Biochemist: A phenylalanine juts from a target loop beside a helix. What surrounds it?

The target, a heart-like fatty acid-binding protein from Bufo: MGDALVGTWKLTENSDDYIKFLEELGVNFTIRQAVSSLKPDEIISKNGDEWSINTLSTFKNTELKFKLDEEFDEITADGRKVKSEMTCKDGVLLQKQTWDGKECAITREVKDSRLMTTCMIGDVKCVRIYDKK

The starting nanobody, numbered sequentially rather than by an antibody scheme: QVQLVESGGGSVQPGGSLRLSCVVSGYTSSVVYVGWFRQVPGKGLEWVSGIIRKEDDTYYADSVKGRFTISQDNAKNTVYLQMNSLKPEDTAMYYCAAVRYDEEEEELYDYWGKGTQVTVSS

Backbone model:
Amino acid sequence: MGDALVGTWKLTENSDDYIKFLEELGVNFTIRQAVSSLKPDEIISKNGDEWSINTLSTFKNTELKFKLDEEFDEITADGRKVKSEMTCKDGVLLQKQTWDGKECAITREVKDSRLMTTCMIGDVKCVRIYDKK
Amino acid sequence: QVQLVESGGGSVQPGGSLRLSCVVSGYTSSVVYVGWFRQVPGKGLEWVSGIIRKEDDTYYADSVKGRFTISQDNAKNTVYLQMNSLKPEDTAMYYCAAVRYDEEEEELYDYWGKGTQVTVSS
């Protein structure tokens, strides 16, 4: 389940709403400008029941290792220290992040051979599109 | 501690040019981004331009694209903003700001200069 997500992906489209999403996350003005300027690559892999998402960016390279339905600690690219949990249903990988009484969701799915990432907090939604490298 | 000092502001007629400088000191190898911001009195802070230091990638607000150029000289720890074809609406206090990545804490910190005034009027 979710095998279509596996691959090396590069960011090619970023919705204008990404700055607003970062603002709703509580990211300060300077840092959200810096983070929104990044053009990361994502490498998504599976080894048995363990997933890995490696994000390659100019600031740093990060690695998330996780099993579905198990909470883990994450330090996000924008600097938040969150609790994350991943679920996968019908080819959609859903990441829920919680911190300081807030929550957001990130979904990842392949549509038309492109990785569509949707970031959501409250009523704010942004879409980021990655293409296969 | 990261410190930023802007210079190069002044008065110029419409259509003129100015070059702003931002000297960055302290922990400079961990500074990953430098941006220019501006504020007109009574209005909010506006992002103008930014540079990702490692990749030398540059970004511009639509209002300045094609007129302003951000660049860096890493040997001098300096970021520049070349401002051409200046308009009265470019009049503002200009600030440089840096974002530092602290690898030990895995956190981002921002630092601000005190600003330099740019005035465009006939």
């Amino acid at each position: 389940m979710g095998d279509a997500l596996v691959g090396t992906w590069k960011l090619t489209e970023n919705s204008d709403d990404y700055i607003k999403f970062l603002e709703e996350l509580g990211v300060n003005f300077t840092i959200r400008q810096a983070v929104s300027s990044l053009k990361p690559d994502e490498i998504i892999s599976k080894n048995g029941d363990e997933w890995s998402i490696n994000t390659l960016s100019t600031f740093k390279n990060t690695e998330l290792k996780f099993k579905l339905d198990e909470e883990f600690d994450e330090i996000t690219a924008d600097g938040r220290k969150v609790k994350s949990e991943m679920t996968c249903k019908d080819g959609v990988l859903l990441q829920k992040q919680t911190w300081d009484g807030k929550e957001c969701a990130i979904t990842r799915e392949v549509k038309d051979s492109r990785l569509m990432t949707t970031c959501m907090i409250g009523d704010v939604k942004c879409v980021r599109i990655y293409d296969k490298k | 501690q990261v410190q930023l000092v802007e210079s190069g502001g002044g008065s110029v007629q419409p259509g003129g040019s100015l070059r702003l400088s931002c000297v960055v000191s302290g922990y400079t190898s961990s500074v990953v981004y430098v941006g220019w911001f501006r504020q007109v009195p009574g209005k909010g802070l506006e992002w103008v331009s930014g540079i990702i230091r490692k990749e030398d990638d540059t970004y511009y607000a639509d209002s300045v694209k094609g007129r302003f150029t951000i660049s860096q000289d890493n040997a001098k720890n300096t970021v520049y903003l070349q401002m051409n074809s200046l308009k009265p609406e470019d009049t503002a206090m200009y600030y440089c700001a840096a974002v530092r990545y602290d690898e030990e804490e895995e956190e981002l910190y921002d630092y601000w200069g005190k600003g330099t005034q740019v005035t465009v009027s006939s």

Structural biologist: That is the target's Phe59, between Thr58 and Lys60. The nanobody's CDR loops surround it, while its framework covers the helix at target Phe29, Thr30 and Gln33. Every structure and binding outcome here is computed, not measured.

Biochemist: Would a nanobody with Val32Ile, Ile52Arg and Tyr59Val bind less well than the start?

Structural biologist: No, about as well in the prediction, so the start remains our reference. Ile32 keeps the contact with target Phe59. Val59 loses a hydrogen bond to target Ser37, while Arg52 gains one, perhaps compensating.

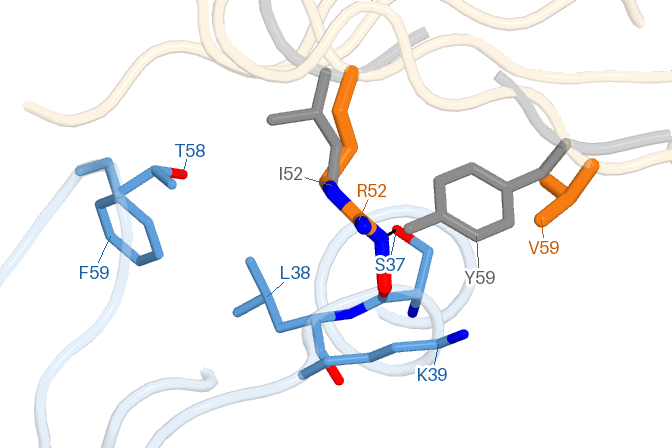
Ile52Arg and Tyr59Val near target Ser37 and Leu38, with old side chains gray, new ones orange and target residues blue. Only one of the repeated predictions is pictured each time, with dashes for its possible hydrogen bonds; the description keeps to bonds found in a majority of the models.

Biochemist: I can only afford improvements. Does Tyr33Thr with Lys54Phe and Val99Phe qualify?

Structural biologist: It doesn't; predicted binding falls sharply, with no reliable pose. Originally, Tyr33 and Val99 both touch target Ala34, and Lys54 meets target Thr58. Shrinking one helix contact while enlarging another may spoil the fit.

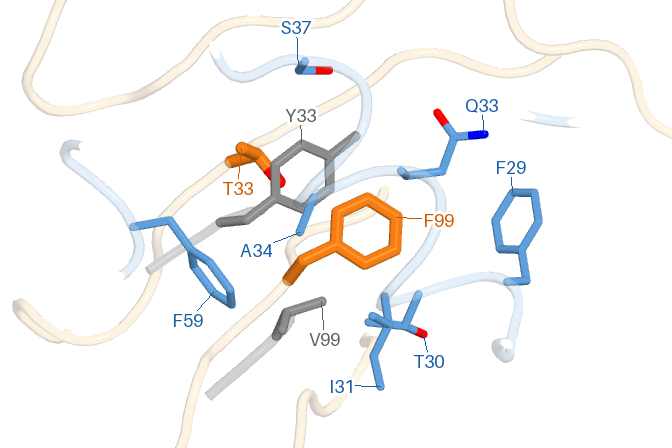
Val99Phe and Tyr33Thr near target Ile31, Ala34 and Phe59.

Biochemist: Will the target be held less tightly after Tyr33Arg and Tyr101Phe?

Structural biologist: Yes, far less tightly by prediction, and the placement is uncertain. Tyr101, which lies against target Lys60, loses only a hydroxyl. I suspect the arginine more, since it puts a charge where a ring covers target Ala34 and Phe59.

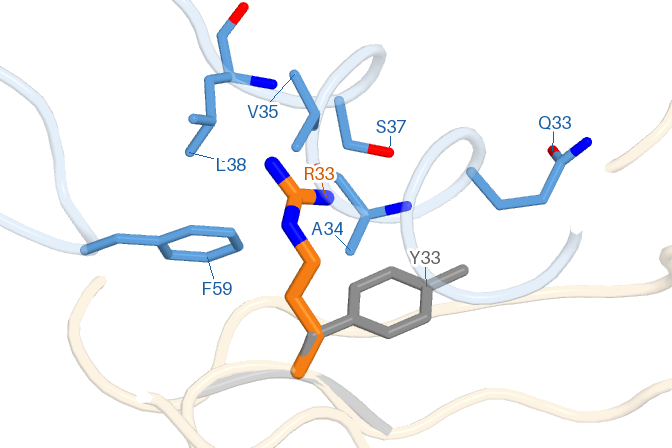
Tyr33Arg, overlaid on the earlier pose, near target Gln33, Ala34 and Phe59.

Biochemist: Rate Glu55Asp: helps, hurts or neutral?

Structural biologist: Neutral, as modelled. The shorter CDR2 side chain only grazes target Thr58, so the glutamate's contact there seems to matter little.

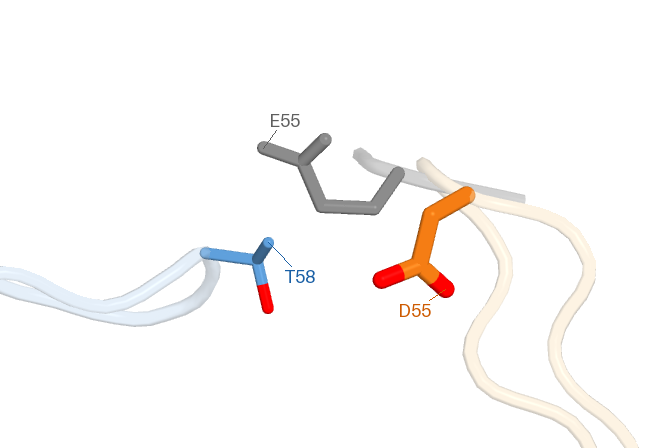
Glu55Asp beside target Thr58.

Biochemist: Would the Tyr33Trp variant bind less well than the reference?

Structural biologist: No, it is predicted to bind better, and becomes the reference. This CDR1 position still touches target Gln33, Ala34 and Phe59, although Ile52 and Lys54 lose contact with target Thr58. The broader ring probably fills the space between helix and loop more completely.

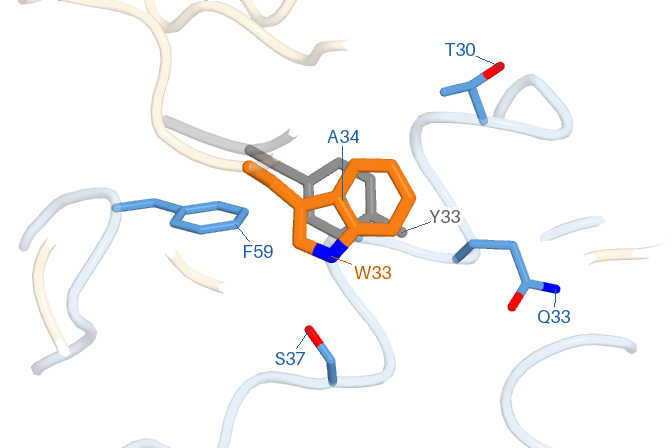
Tyr33Trp among target Gln33, Ala34 and Phe59.

Biochemist: Does Val32Ala with Tyr109Lys earn a place in my budget?

Structural biologist: It does; computed binding goes up, and both carry forward. Ala32 still touches target Phe59, and position 109 stays marginal at target Ile31. Nearby, Trp33 gains a hydrogen bond to target Ser37, and Ile52 reaches target Leu38 and Thr58. The loops may settle better, but neither replacement can claim that alone.

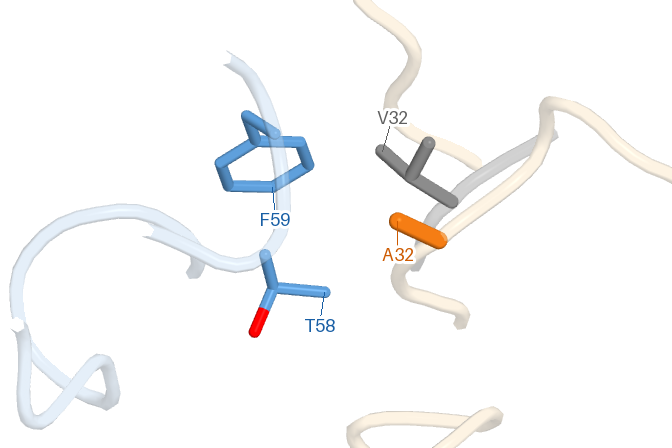
Val32Ala near target Thr58 and Phe59.

Biochemist: Does Arg100Gln loosen the grip?

Structural biologist: No, the modelled grip is about equal, and the reference stands. Arg100 in CDR3 has no consistent partner and glutamine merely brushes target Phe59, so little seems at stake.

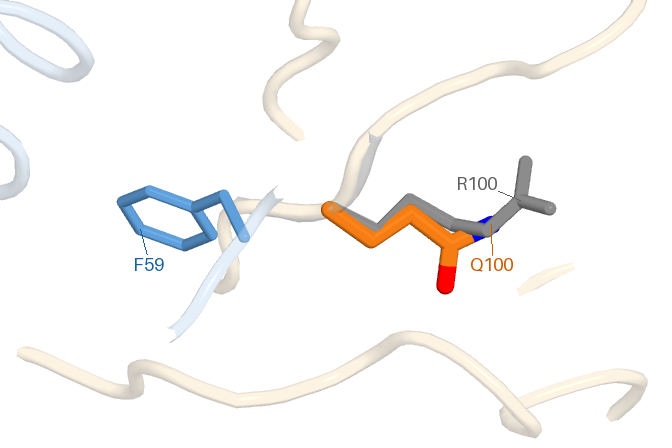
Arg100Gln near target Phe59.

Biochemist: How do you rate Val99Ile?

Structural biologist: It hurts predicted binding. Isoleucine keeps valine's contacts with target Ile31, Ala34 and Phe59 and adds Thr30. However, Trp33 loses target Gln33, and Leu108 loses its packing and backbone hydrogen bond with target Ala77. In a snug hydrophobic spot, one extra carbon may push neighbours away.

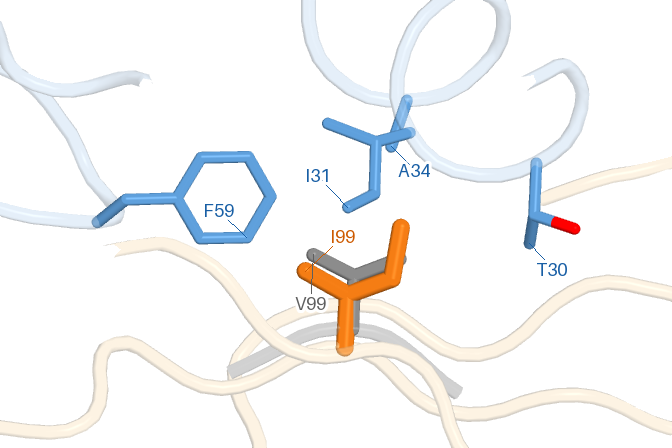
Val99Ile among target Thr30, Ile31, Ala34 and Phe59.

Biochemist: Would Ile52Leu with Val99Arg bind less well?

Structural biologist: Yes, much less well in the model, which finds no convincing arrangement. Leucine is a modest change beside target Leu38. The likelier cause is a long, charged arginine in valine's small, nonpolar space.

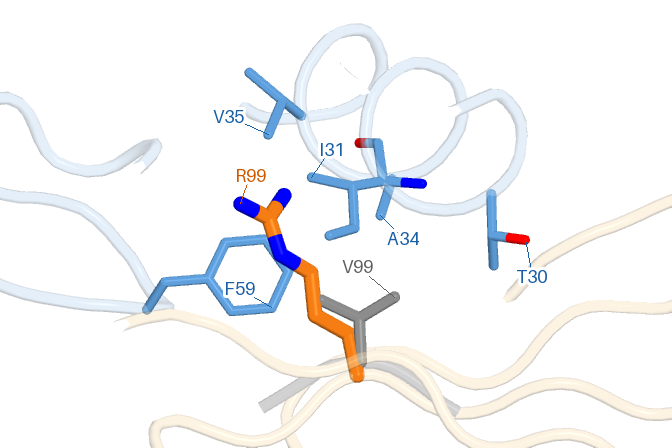
Val99Arg, overlaid on the earlier pose, near target Ile31, Ala34 and Phe59.

Biochemist: Is Tyr101Leu with Glu103Asp worth paying for?

Structural biologist: No; expected binding goes down. Leu101 still lies against target Lys60, but Asp103 loses glutamate's salt bridge to it, probably for lack of reach. Glu106 gains a hydrogen bond involving that lysine but leaves target Ile75, and Leu108 parts from target Ala77.

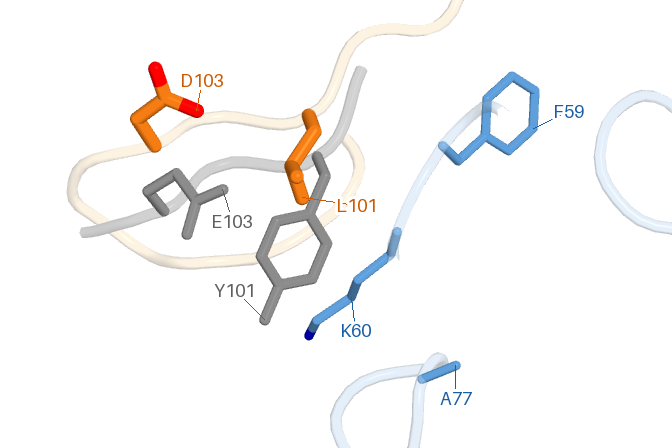
Tyr101Leu and Glu103Asp near target Lys60 and Ala77.

Biochemist: Will binding be less tight after Ile52Ser and Tyr101Arg?

Structural biologist: Yes, the prediction is far weaker. Serine gives up isoleucine's packing on target Ser37 and Leu38. Arg101 hydrogen-bonds to the backbone of target Phe59 but brings positive charge close to Lys60, and Glu103's salt bridge disappears. Lost packing and repulsion could both contribute.

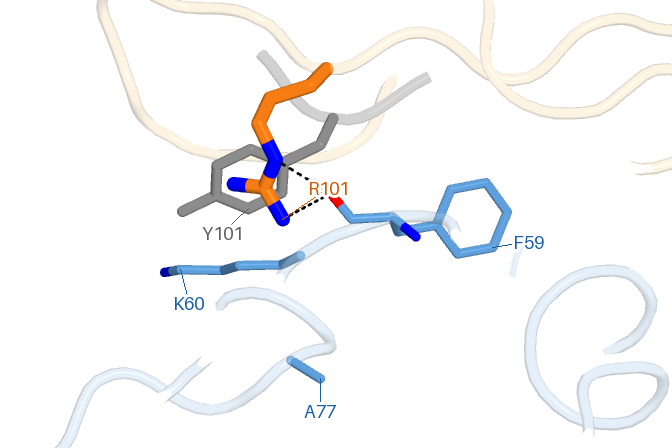
Tyr101Arg near target Phe59 and Lys60.

Biochemist: Ala32Arg with Ile52Val: helpful, harmful or neutral?

Structural biologist: Neutral by prediction, so neither is kept. Arg32 retains target Phe59 and adds a hydrogen bond to the Thr58 backbone. Val52 loses target Ser37, and Leu108 loses its backbone bond. Gains and losses may cancel.

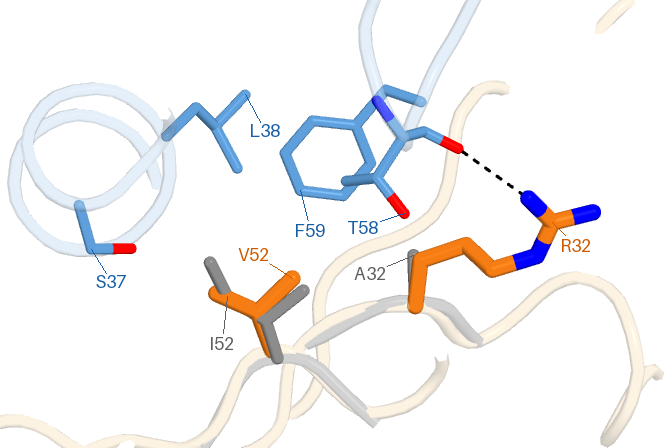
Ile52Val and Ala32Arg near target Ser37, Leu38, Thr58 and Phe59.

Biochemist: Would Tyr59His, Glu106Phe and Lys109Phe bind less well than the reference?

Structural biologist: Yes, less well as computed. His59 loses tyrosine's hydrogen bond to the target's Ser37 backbone, Phe106 leaves target Ile75, and Phe109 stays peripheral. Glu103's salt bridge and hydrogen bonds from Trp33 and Leu108 also go. The new rings seem to offer little in exchange.

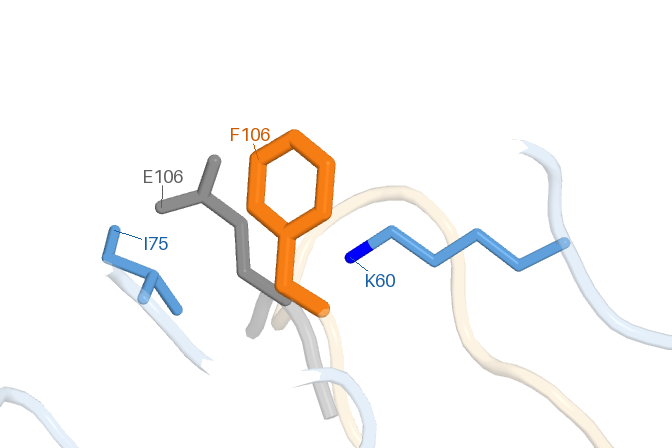
Glu106Phe near target Lys60 and Ile75.

Biochemist: Does Ala97Tyr with Val99Glu and Leu108Ile make my budget?

Structural biologist: It doesn't; predicted binding drops steeply, without a trustworthy pose. In the reference, Ala97 skims target Thr30, while Val99 and Leu108 share target Ile31 and Phe59. Burying a carboxylate there is probably costly, though the other replacements may contribute.

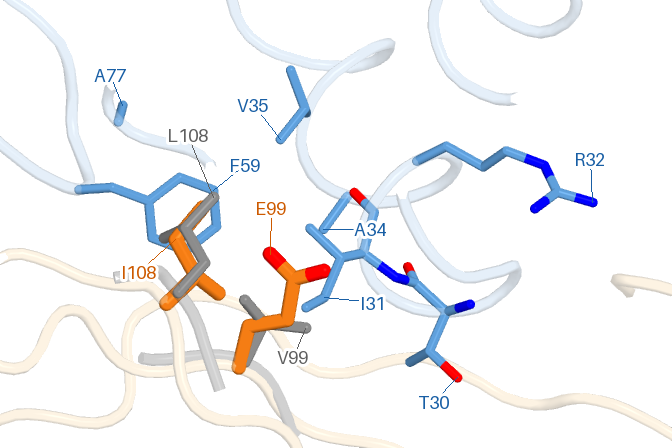
Val99Glu and Leu108Ile, overlaid on the earlier pose, near target Ile31, Ala34, Phe59 and Ala77.

Biochemist: Is the target bound less tightly after Ile52Tyr, Glu104Arg and Glu107Arg?

Structural biologist: No, more tightly in the model, making this the reference. Tyr52 hydrogen-bonds to the backbone of target Ala34, Ser37 and Leu38 and extends its packing to Ala34 and Phe59, while Trp33 and Tyr59 give up their bonds to target Ser37. Arg104 has no steady partner, and Arg107 only skirts target Ala77 to Gly79. Contacts point to the tyrosine, whose hydroxyl suits exposed backbone where the helix ends, but the charge changes could also matter.

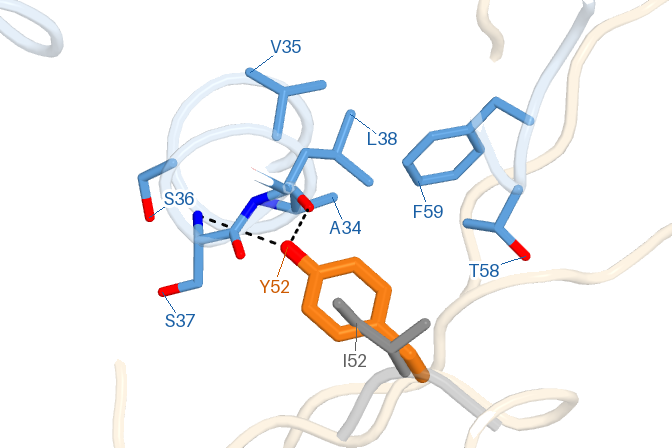
Ile52Tyr near target Ala34, Ser37, Leu38 and Phe59.

Biochemist: What is your rating for Tyr101Asn with Glu103Asp?

Structural biologist: It hurts predicted binding badly. Both positions lose target Lys60, and Leu108 loses its backbone bond. The earlier pairing of Asp103 with Leu101 costs less, hinting that nonpolar bulk against the lysine matters, though the references differ.

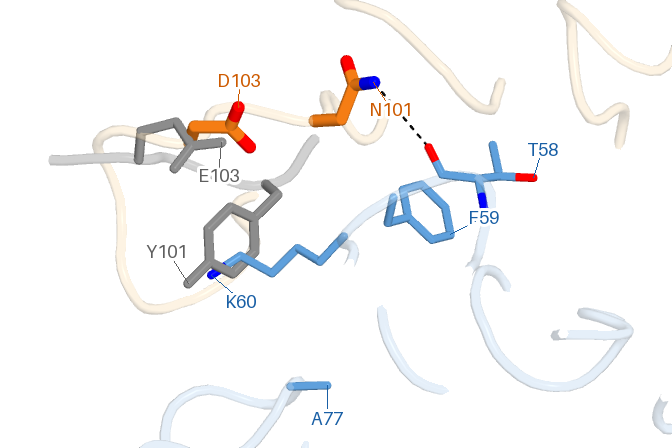
Tyr101Asn and Glu103Asp near target Phe59, Lys60 and Ala77.

Biochemist: Which design comes out best overall?

Structural biologist: The one carrying Val32Ala, Tyr33Trp, Ile52Tyr, Glu104Arg, Glu107Arg and Tyr109Lys. It is predicted to bind far better than the start, with a confidently modelled interface.

Its sequence: QVQLVESGGGSVQPGGSLRLSCVVSGYTSSVAWVGWFRQVPGKGLEWVSGIYRKEDDTYYADSVKGRFTISQDNAKNTVYLQMNSLKPEDTAMYYCAAVRYDEREERLKDYWGKGTQVTVSS

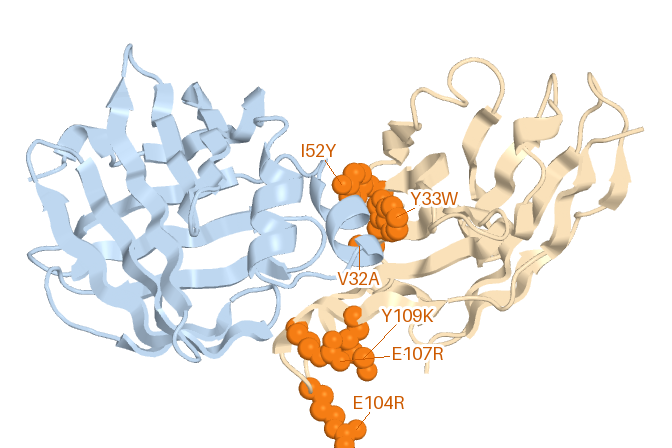
The final complex, with the target pale blue, the binder pale orange and side chains that differ from the start as orange spheres.

Biochemist: So what does this target want from a binder?

Structural biologist: The predictions favor a close hydrophobic fit around target Ile31, Ala34 and Phe59, supplied by a large aromatic at binder position 33, a small valine at 99 and leucine at 108, whose backbone bonds to target Ala77. They favor tyrosine at binder 52 for the backbone at the helix's end, and Tyr101 with the long acidic Glu103 for target Lys60.

The binder's Phe37, Leu45, Trp47, Asp110 and Trp112 cover the target from Asn28 to Gln33, though no variant tests them. Binder positions 32, 55 and 100 appear more tolerant. The predictions argue against extra bulk or charge at 99, a small or charged residue at 33, positive charge facing target Lys60, and shortening the side chains that reach it.